# Side-chain replacements in a nanobody against an ArsR/SmtB transcription factor

The nanobody studied here covers a largely helical surface of an ArsR/SmtB family transcription factor from Micromonosporaceae, where hydrophobic side chains lie beside arginines and an acidic loop. All structures and outcomes are model predictions, and experiments might show different effects on binding.

Target sequence, possibly one domain of the protein: MAESDRSATNEPIDTAAAVLQALASPIRLRIVLDVIDQEATAGELAERLGVGYTTLAKHLRHLRVAGLVRRRRSANHVRYVATPSAVLLVRAIFVTTGPDGEHGTQVRGALPRH

Starting nanobody sequence: QVQLVESGGGLVQAGGSLRLSCAVSGRIPGASPKGWFRQAPGKEREFVATILVLFDSTLYADSVKGRFTISRDTAKNMVFLQMNSLKIEDTALYYCAVSLNLSPSGPERPENYDYWGQGTQVTVSS

Numbering is sequential along each chain, without an antibody scheme. Initially, the binder's CDR1 loop follows target L33 and D34 and reaches E47 and R48. CDR2 covers target V90, R91, F94 and V95, CDR3 meets L33 and F94, and the framework engages D37 and Q38. Each variant is made from, and compared with, the best design so far, called the reference.

## G to Y at position 26 and S to N at position 103

This variant looks, in prediction, like a far better binder than the starting design and becomes the reference. In CDR1, G26 only grazes target R48, whereas Y26 lies against target E44 and hydrogen-bonds to E47. In CDR3, N103 exchanges serine's faint contact with target P99 for packing against T105. The binder also repositions, and its R27 gains a salt bridge with target E47. Both longer side chains plausibly help, but their contributions are not separated.

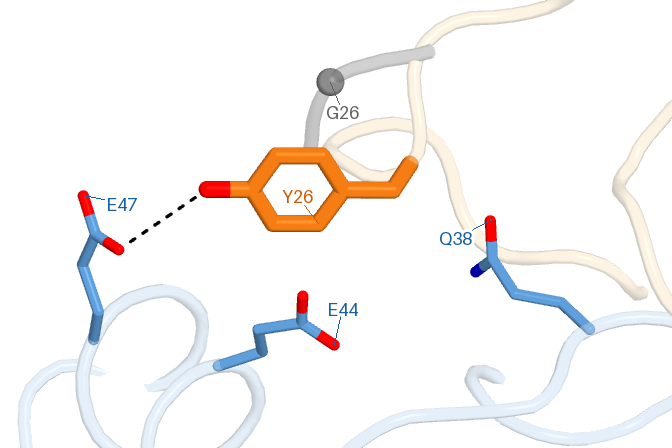
G to Y at position 26 is shown near target Q38, E44 and E47 (blue), with the old residue (gray) overlaid on the pose of the new one (orange). Each close-up shows one of several predicted models, with close polar atoms joined by dashes; the text goes by what most predictions agree on, which may be fewer bonds.

## R to Y at position 27 and N to R at position 103

In terms of predicted binding, these replacements make the binder inferior to the reference. Binder R27 has a salt bridge to target E47 and a backbone hydrogen bond to R48, while the uncharged tyrosine merely brushes both. R103 leaves target T105 for V95 and P99, and the binder's framework loses contacts with target Q38 and E39. The missing salt bridge may matter, although either replacement could be responsible.

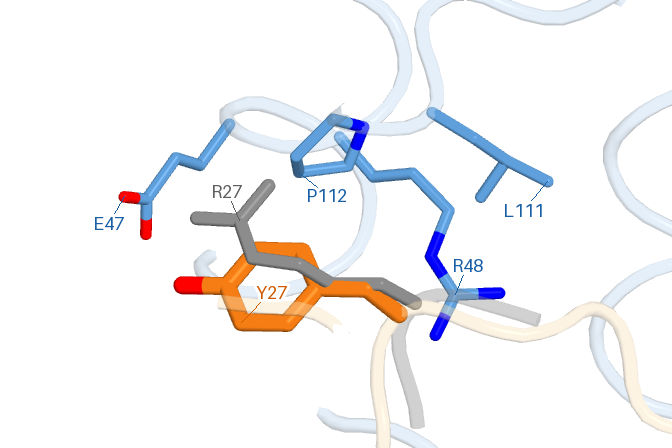
R to Y at position 27 is shown with target E47, R48, L111 and P112.

## G to R at position 30

Predicted affinity declines from the reference with this replacement. Binder G30 forms a backbone hydrogen bond with target D34. The arginine instead rests against target Q38, with its positive charge close to that of R48. The binder shifts, and its Y26 and R27 lose their bonds to target E47. In this setting, arginine seems to incur repulsion without finding an acidic partner.

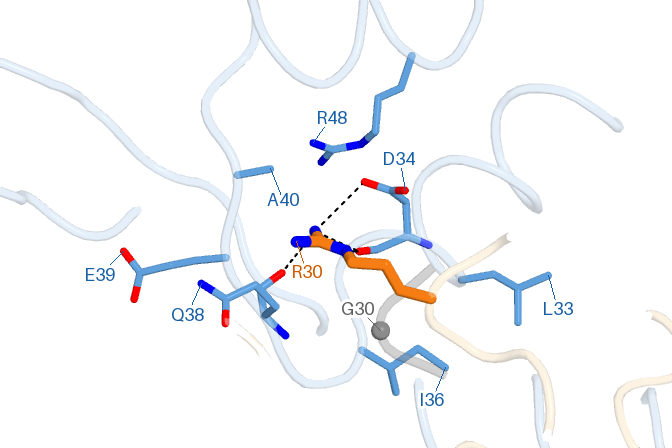
G to R at position 30 is shown among target residues including D34, Q38, E39 and R48.

## I to Y at position 28 and L to N at position 102

With these replacements in place, the binder is expected to bind worse than the reference. Binder position 28 has only marginal target contact as either residue. Binder L102, however, contacts target L33, F94, T105 and V107 and forms a backbone hydrogen bond with T105, while asparagine retains only L33 and F94. A polar amide probably suits that hydrophobic patch poorly, though the tyrosine may contribute to the accompanying loss of CDR1 bonds to target D34 and E47.

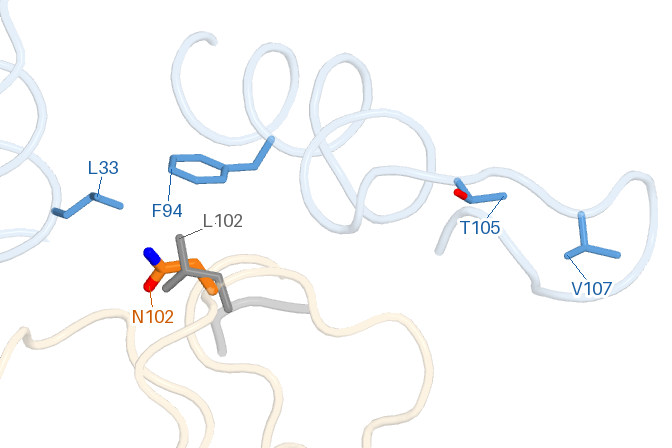
L to N at position 102 is shown with target L33, F94, T105 and V107.

## I to A at position 28

The modelled variant looks like a far worse binder than the reference. Binder I28 scarcely reaches target Q38 and R48, and alanine makes no lasting contact, so direct packing explains little. Its neighbours, however, lose the salt bridge to target E47 and backbone hydrogen bonds to L33 and D34. Isoleucine may therefore support the shape of CDR1.

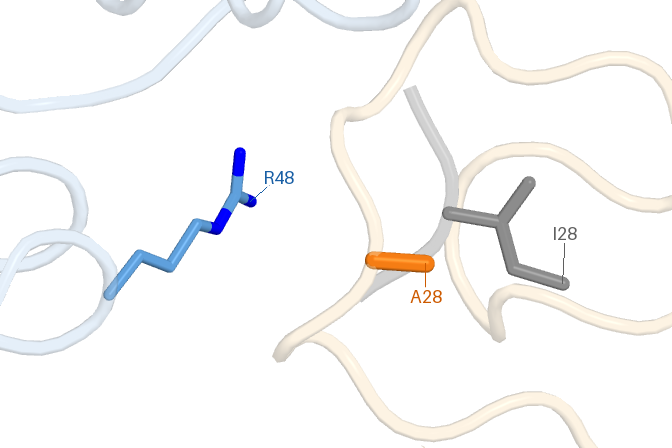
I to A at position 28 is shown beside target R48.

## A to W at position 31 and F to E at position 55

For predicted binding, this pair leaves the binder far inferior to the reference, and the model cannot place it reliably on the target. In the reference, binder A31 fits against target L33 and I36 and forms a backbone hydrogen bond with L33, while binder F55 covers target R91 and V95. Tryptophan may be too large for the first site, and glutamate removes an aromatic surface from the second. Either could disrupt the complex.

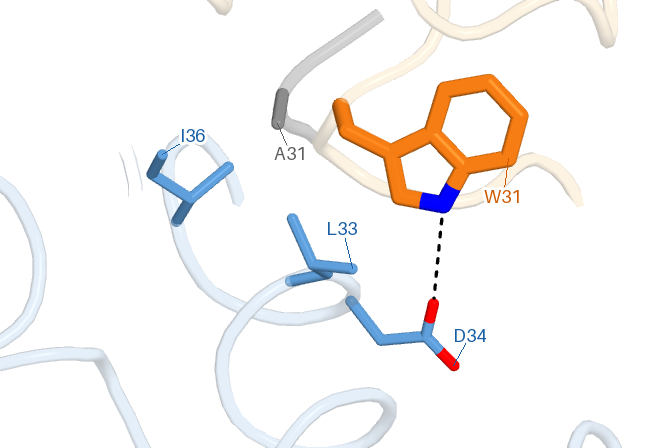
A to W at position 31 is shown with target L33, D34 and I36.

## P to F at position 29, G to R at position 30, L to P at position 102 and E to Y at position 108

Predicted affinity improves over the reference, and all four replacements are carried forward. Binder F29 lies against target L33 and D34, where proline met D34 and R48. Binder R30, though still near target R48, now forms a salt bridge with D34 and hydrogen bonds to the backbone of D34, Q38 and E39. Binder P102 keeps target L33 and F94 but gives up T105 and V107, and position 108 makes no persistent contact as either residue. The binder resettles, losing its bonds to target E47 and bringing its L54 against target L33 and I36.

Arginine at position 30 is unfavorable alone, so the accompanying changes plausibly let it reach the acidic loop. No single replacement can be credited.

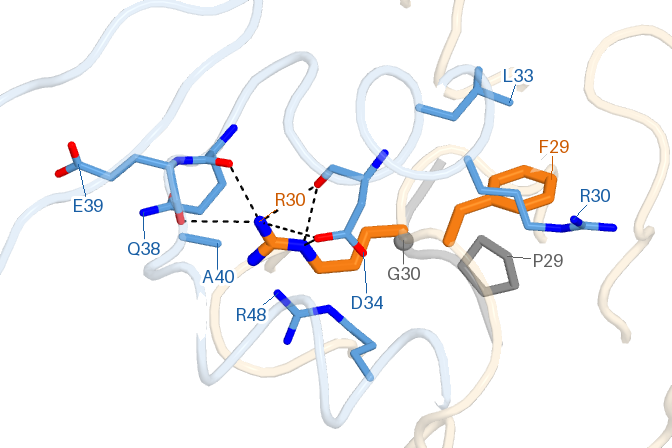
G to R at position 30 and P to F at position 29 are shown near target L33, D34, Q38, E39 and R48, with the old binder overlaid on the new pose.

## S to L at position 105

With leucine here, the binder is expected to bind far worse than the reference. Both serine and leucine at this CDR3 position touch target P99, so the contacts do not explain the loss. The binder does move, which may mean that a larger side chain is hard to accommodate.

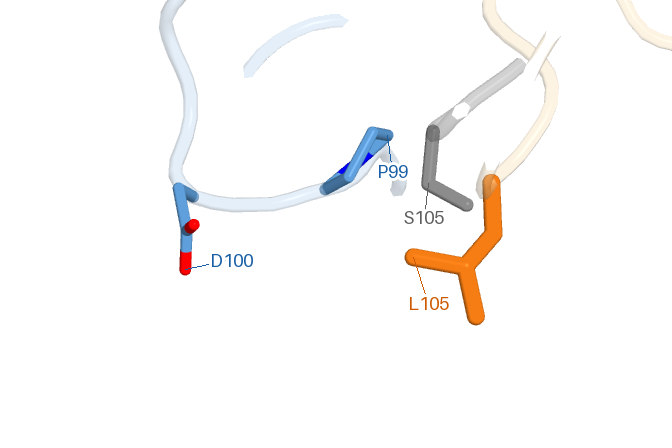
S to L at position 105 is shown with target P99 and D100.

## F to A at position 29, S to R at position 57, L to W at position 59 and S to K at position 105

This variant is predicted to be a worse binder than the reference. Binder A29 contacts the target's R30 instead of L33 and D34, and the binder's own R30 loses its salt bridge to target D34. Binder K105 loses serine's contact with target P99, while CDR2 positions 57 and 59 have no stable contact before or after. The phenylalanine may help to position the neighbouring arginine, but four simultaneous changes leave this uncertain.

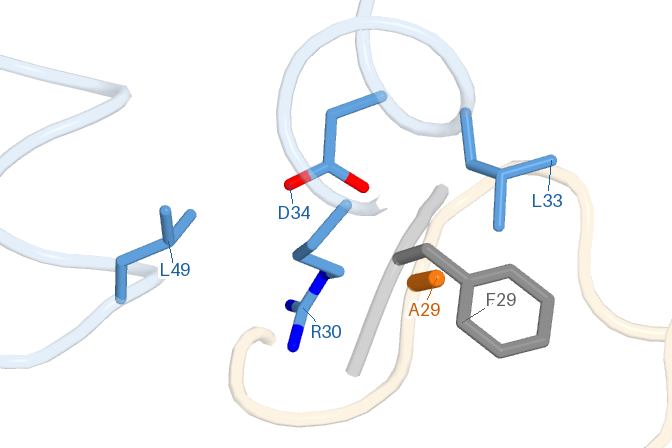
F to A at position 29 is shown with target R30, L33, D34 and L49.

## A to G at position 31, F to L at position 55, P to R at position 102 and N to R at position 103

In terms of modelled binding, this variant is far inferior to the reference, and no dependable arrangement of the complex emerges. All four original residues contact the target: A31 at L33, F55 at R91 and V95, P102 at L33 and F94, and N103 at F94, including a hydrogen bond to its backbone. Shrinking two nonpolar side chains while placing two charges beside a hydrophobic patch plausibly weakens several anchors together.

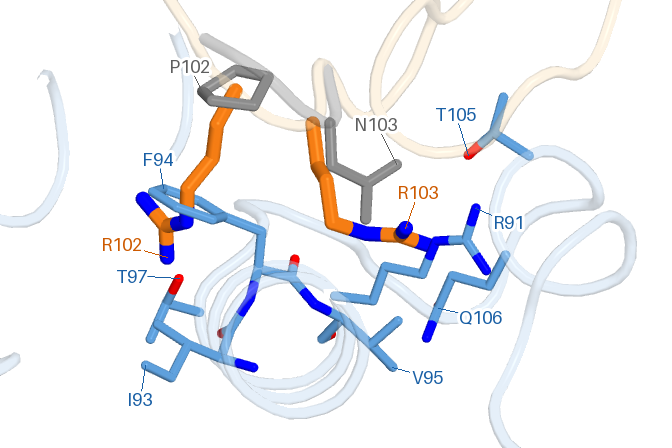
P to R at position 102 and N to R at position 103 are overlaid on the earlier design's pose, near target residues including R91, F94 and V95.

## R to Y at position 30

Predicted affinity falls far below the reference, and the binder's placement becomes uncertain. Tyrosine cannot reproduce the salt bridge from binder R30 to target D34, and is unlikely to match its hydrogen bonds along the backbone of D34, Q38 and E39. This single replacement suggests that the interface, in its present arrangement, depends on the arginine.

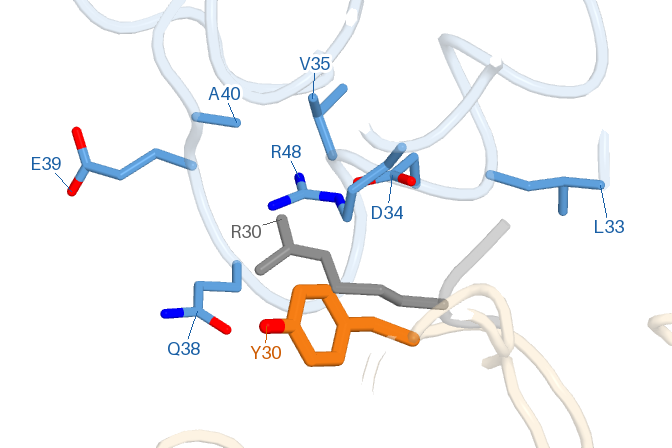
R to Y at position 30 is shown among target residues including D34, Q38, E39 and R48.

## Y to G at position 26

With glycine restored, the binder is expected to bind better, and this variant becomes the reference. By this stage, binder Y26 has lost its hydrogen bond to target E47 and simply leans on R48. Glycine hardly touches R48, and binder R27 gains contact with target G50. Removing a ring that has lost its polar partner may let CDR1 settle more comfortably.

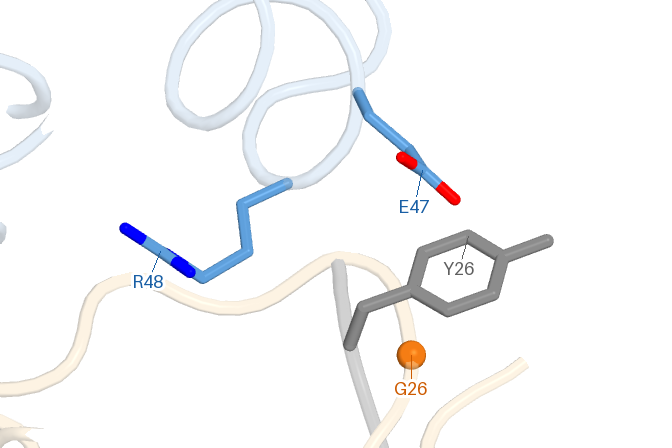
Y to G at position 26 is shown with target E47 and R48.

## F to Y at position 55 and P to R at position 104

In the model, this variant looks like a far worse binder than the reference. Binder Y55 stays against target R91 and gains a hydrogen bond to its backbone, but loses phenylalanine's contact with V95. Binder R104 gives up proline's slight contact with target P99, and the binder moves. Lost hydrophobic packing or a less rigid CDR3 could each account for the result.

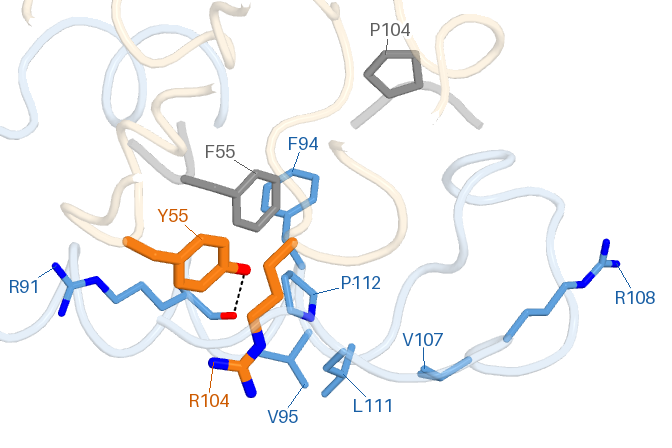
F to Y at position 55 and P to R at position 104 are shown with target residues including R91, F94 and V95.

## R to K at position 109

For predicted binding, lysine puts the binder about on par with the reference, which is retained. Neither residue at this CDR3 position holds a contact with the target, and the charge is conserved, so little change is a reasonable result.

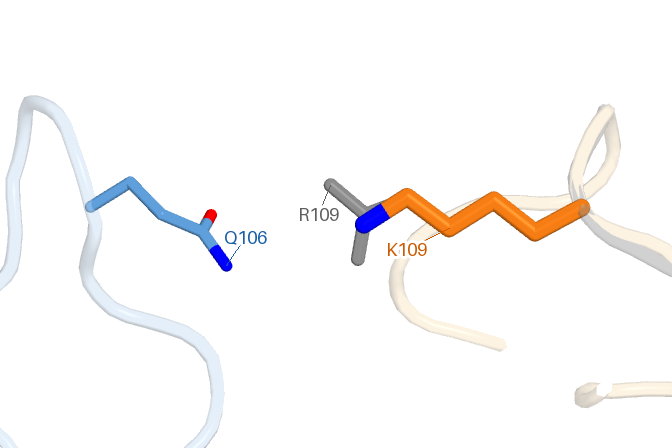
R to K at position 109 is shown near target Q106, with the old binder overlaid on the new pose.

## R to Y at position 27 and A to Y at position 31

Predicted affinity declines sharply from the reference. Binder Y27 loses arginine's contact with target G50. Binder Y31 still touches target L33, but lacks alanine's backbone hydrogen bond to it and its contact with I36. Binder I28 also loses a backbone hydrogen bond with target R48, and F29 leaves target L33 and D34. Crowding at position 31 plausibly displaces the loop, although this replacement is not tested alone.

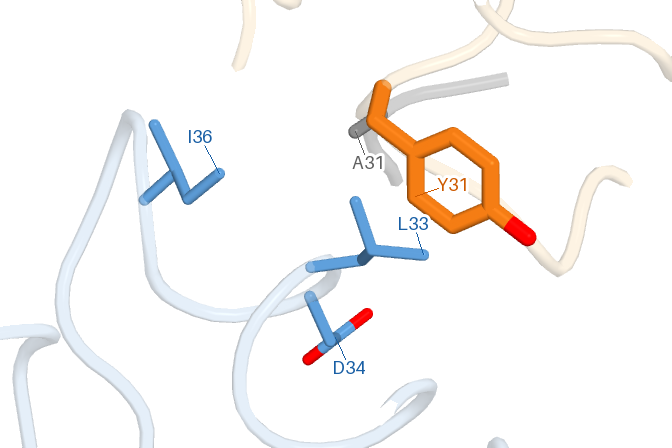
A to Y at position 31 is shown with target L33, D34 and I36.

## R to L at position 27

With leucine in place, the binder is expected to bind about as well as the reference, which is again retained. The binder shifts, exchanging arginine's contact with target G50 for a glancing one with R48. Binder R27 no longer has its salt bridge to target E47 in the reference, which may explain why its charge is now dispensable.

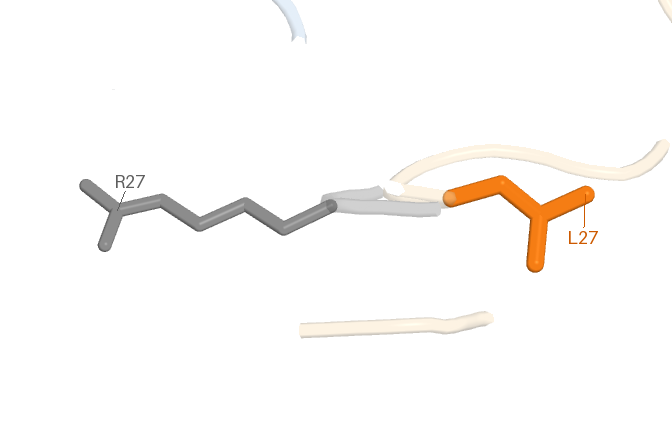
R to L at position 27 is shown with the old binder overlaid on the new pose and no target residue near enough to draw.

## The final design and the target's preferences

The best design is the variant with glycine restored at position 26. It is predicted to bind far better than the starting nanobody, through a confidently modelled interface. It carries P to F at position 29, G to R at position 30, L to P at position 102, S to N at position 103 and E to Y at position 108.

Final sequence: QVQLVESGGGLVQAGGSLRLSCAVSGRIFRASPKGWFRQAPGKEREFVATILVLFDSTLYADSVKGRFTISRDTAKNMVFLQMNSLKIEDTALYYCAVSLNPNPSGPYRPENYDYWGQGTQVTVSS

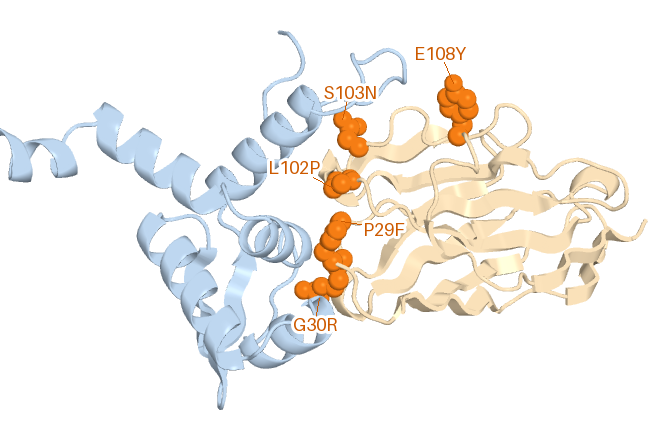
The final complex is shown with the target pale blue, the binder pale orange and the side chains that differ from the start as orange spheres.

The predictions favor a binder that covers the hydrophobic surface around target L33, F94 and V95 while bonding to the acidic loop beside it. Nonpolar side chains at binder F29, A31, L54, F55 and P102 supply the cover, and N103 adds a hydrogen bond to the backbone of target F94. Binder R30 engages target D34 and the backbone of Q38 and E39, apparently only with suitable surrounding residues, while framework R72 pairs with target D37.

The predictions also favor isoleucine at binder position 28, serine at 105 and, in the final arrangement, glycine at 26. Position 27 then tolerates leucine, and 109 tolerates lysine. The clearest replacements to avoid are alanine at 28, tyrosine at 30 and leucine at 105. Large rings at 31, departures from phenylalanine at 55, and arginine at 102 or 103 are also disfavored, though that evidence comes only from combined replacements.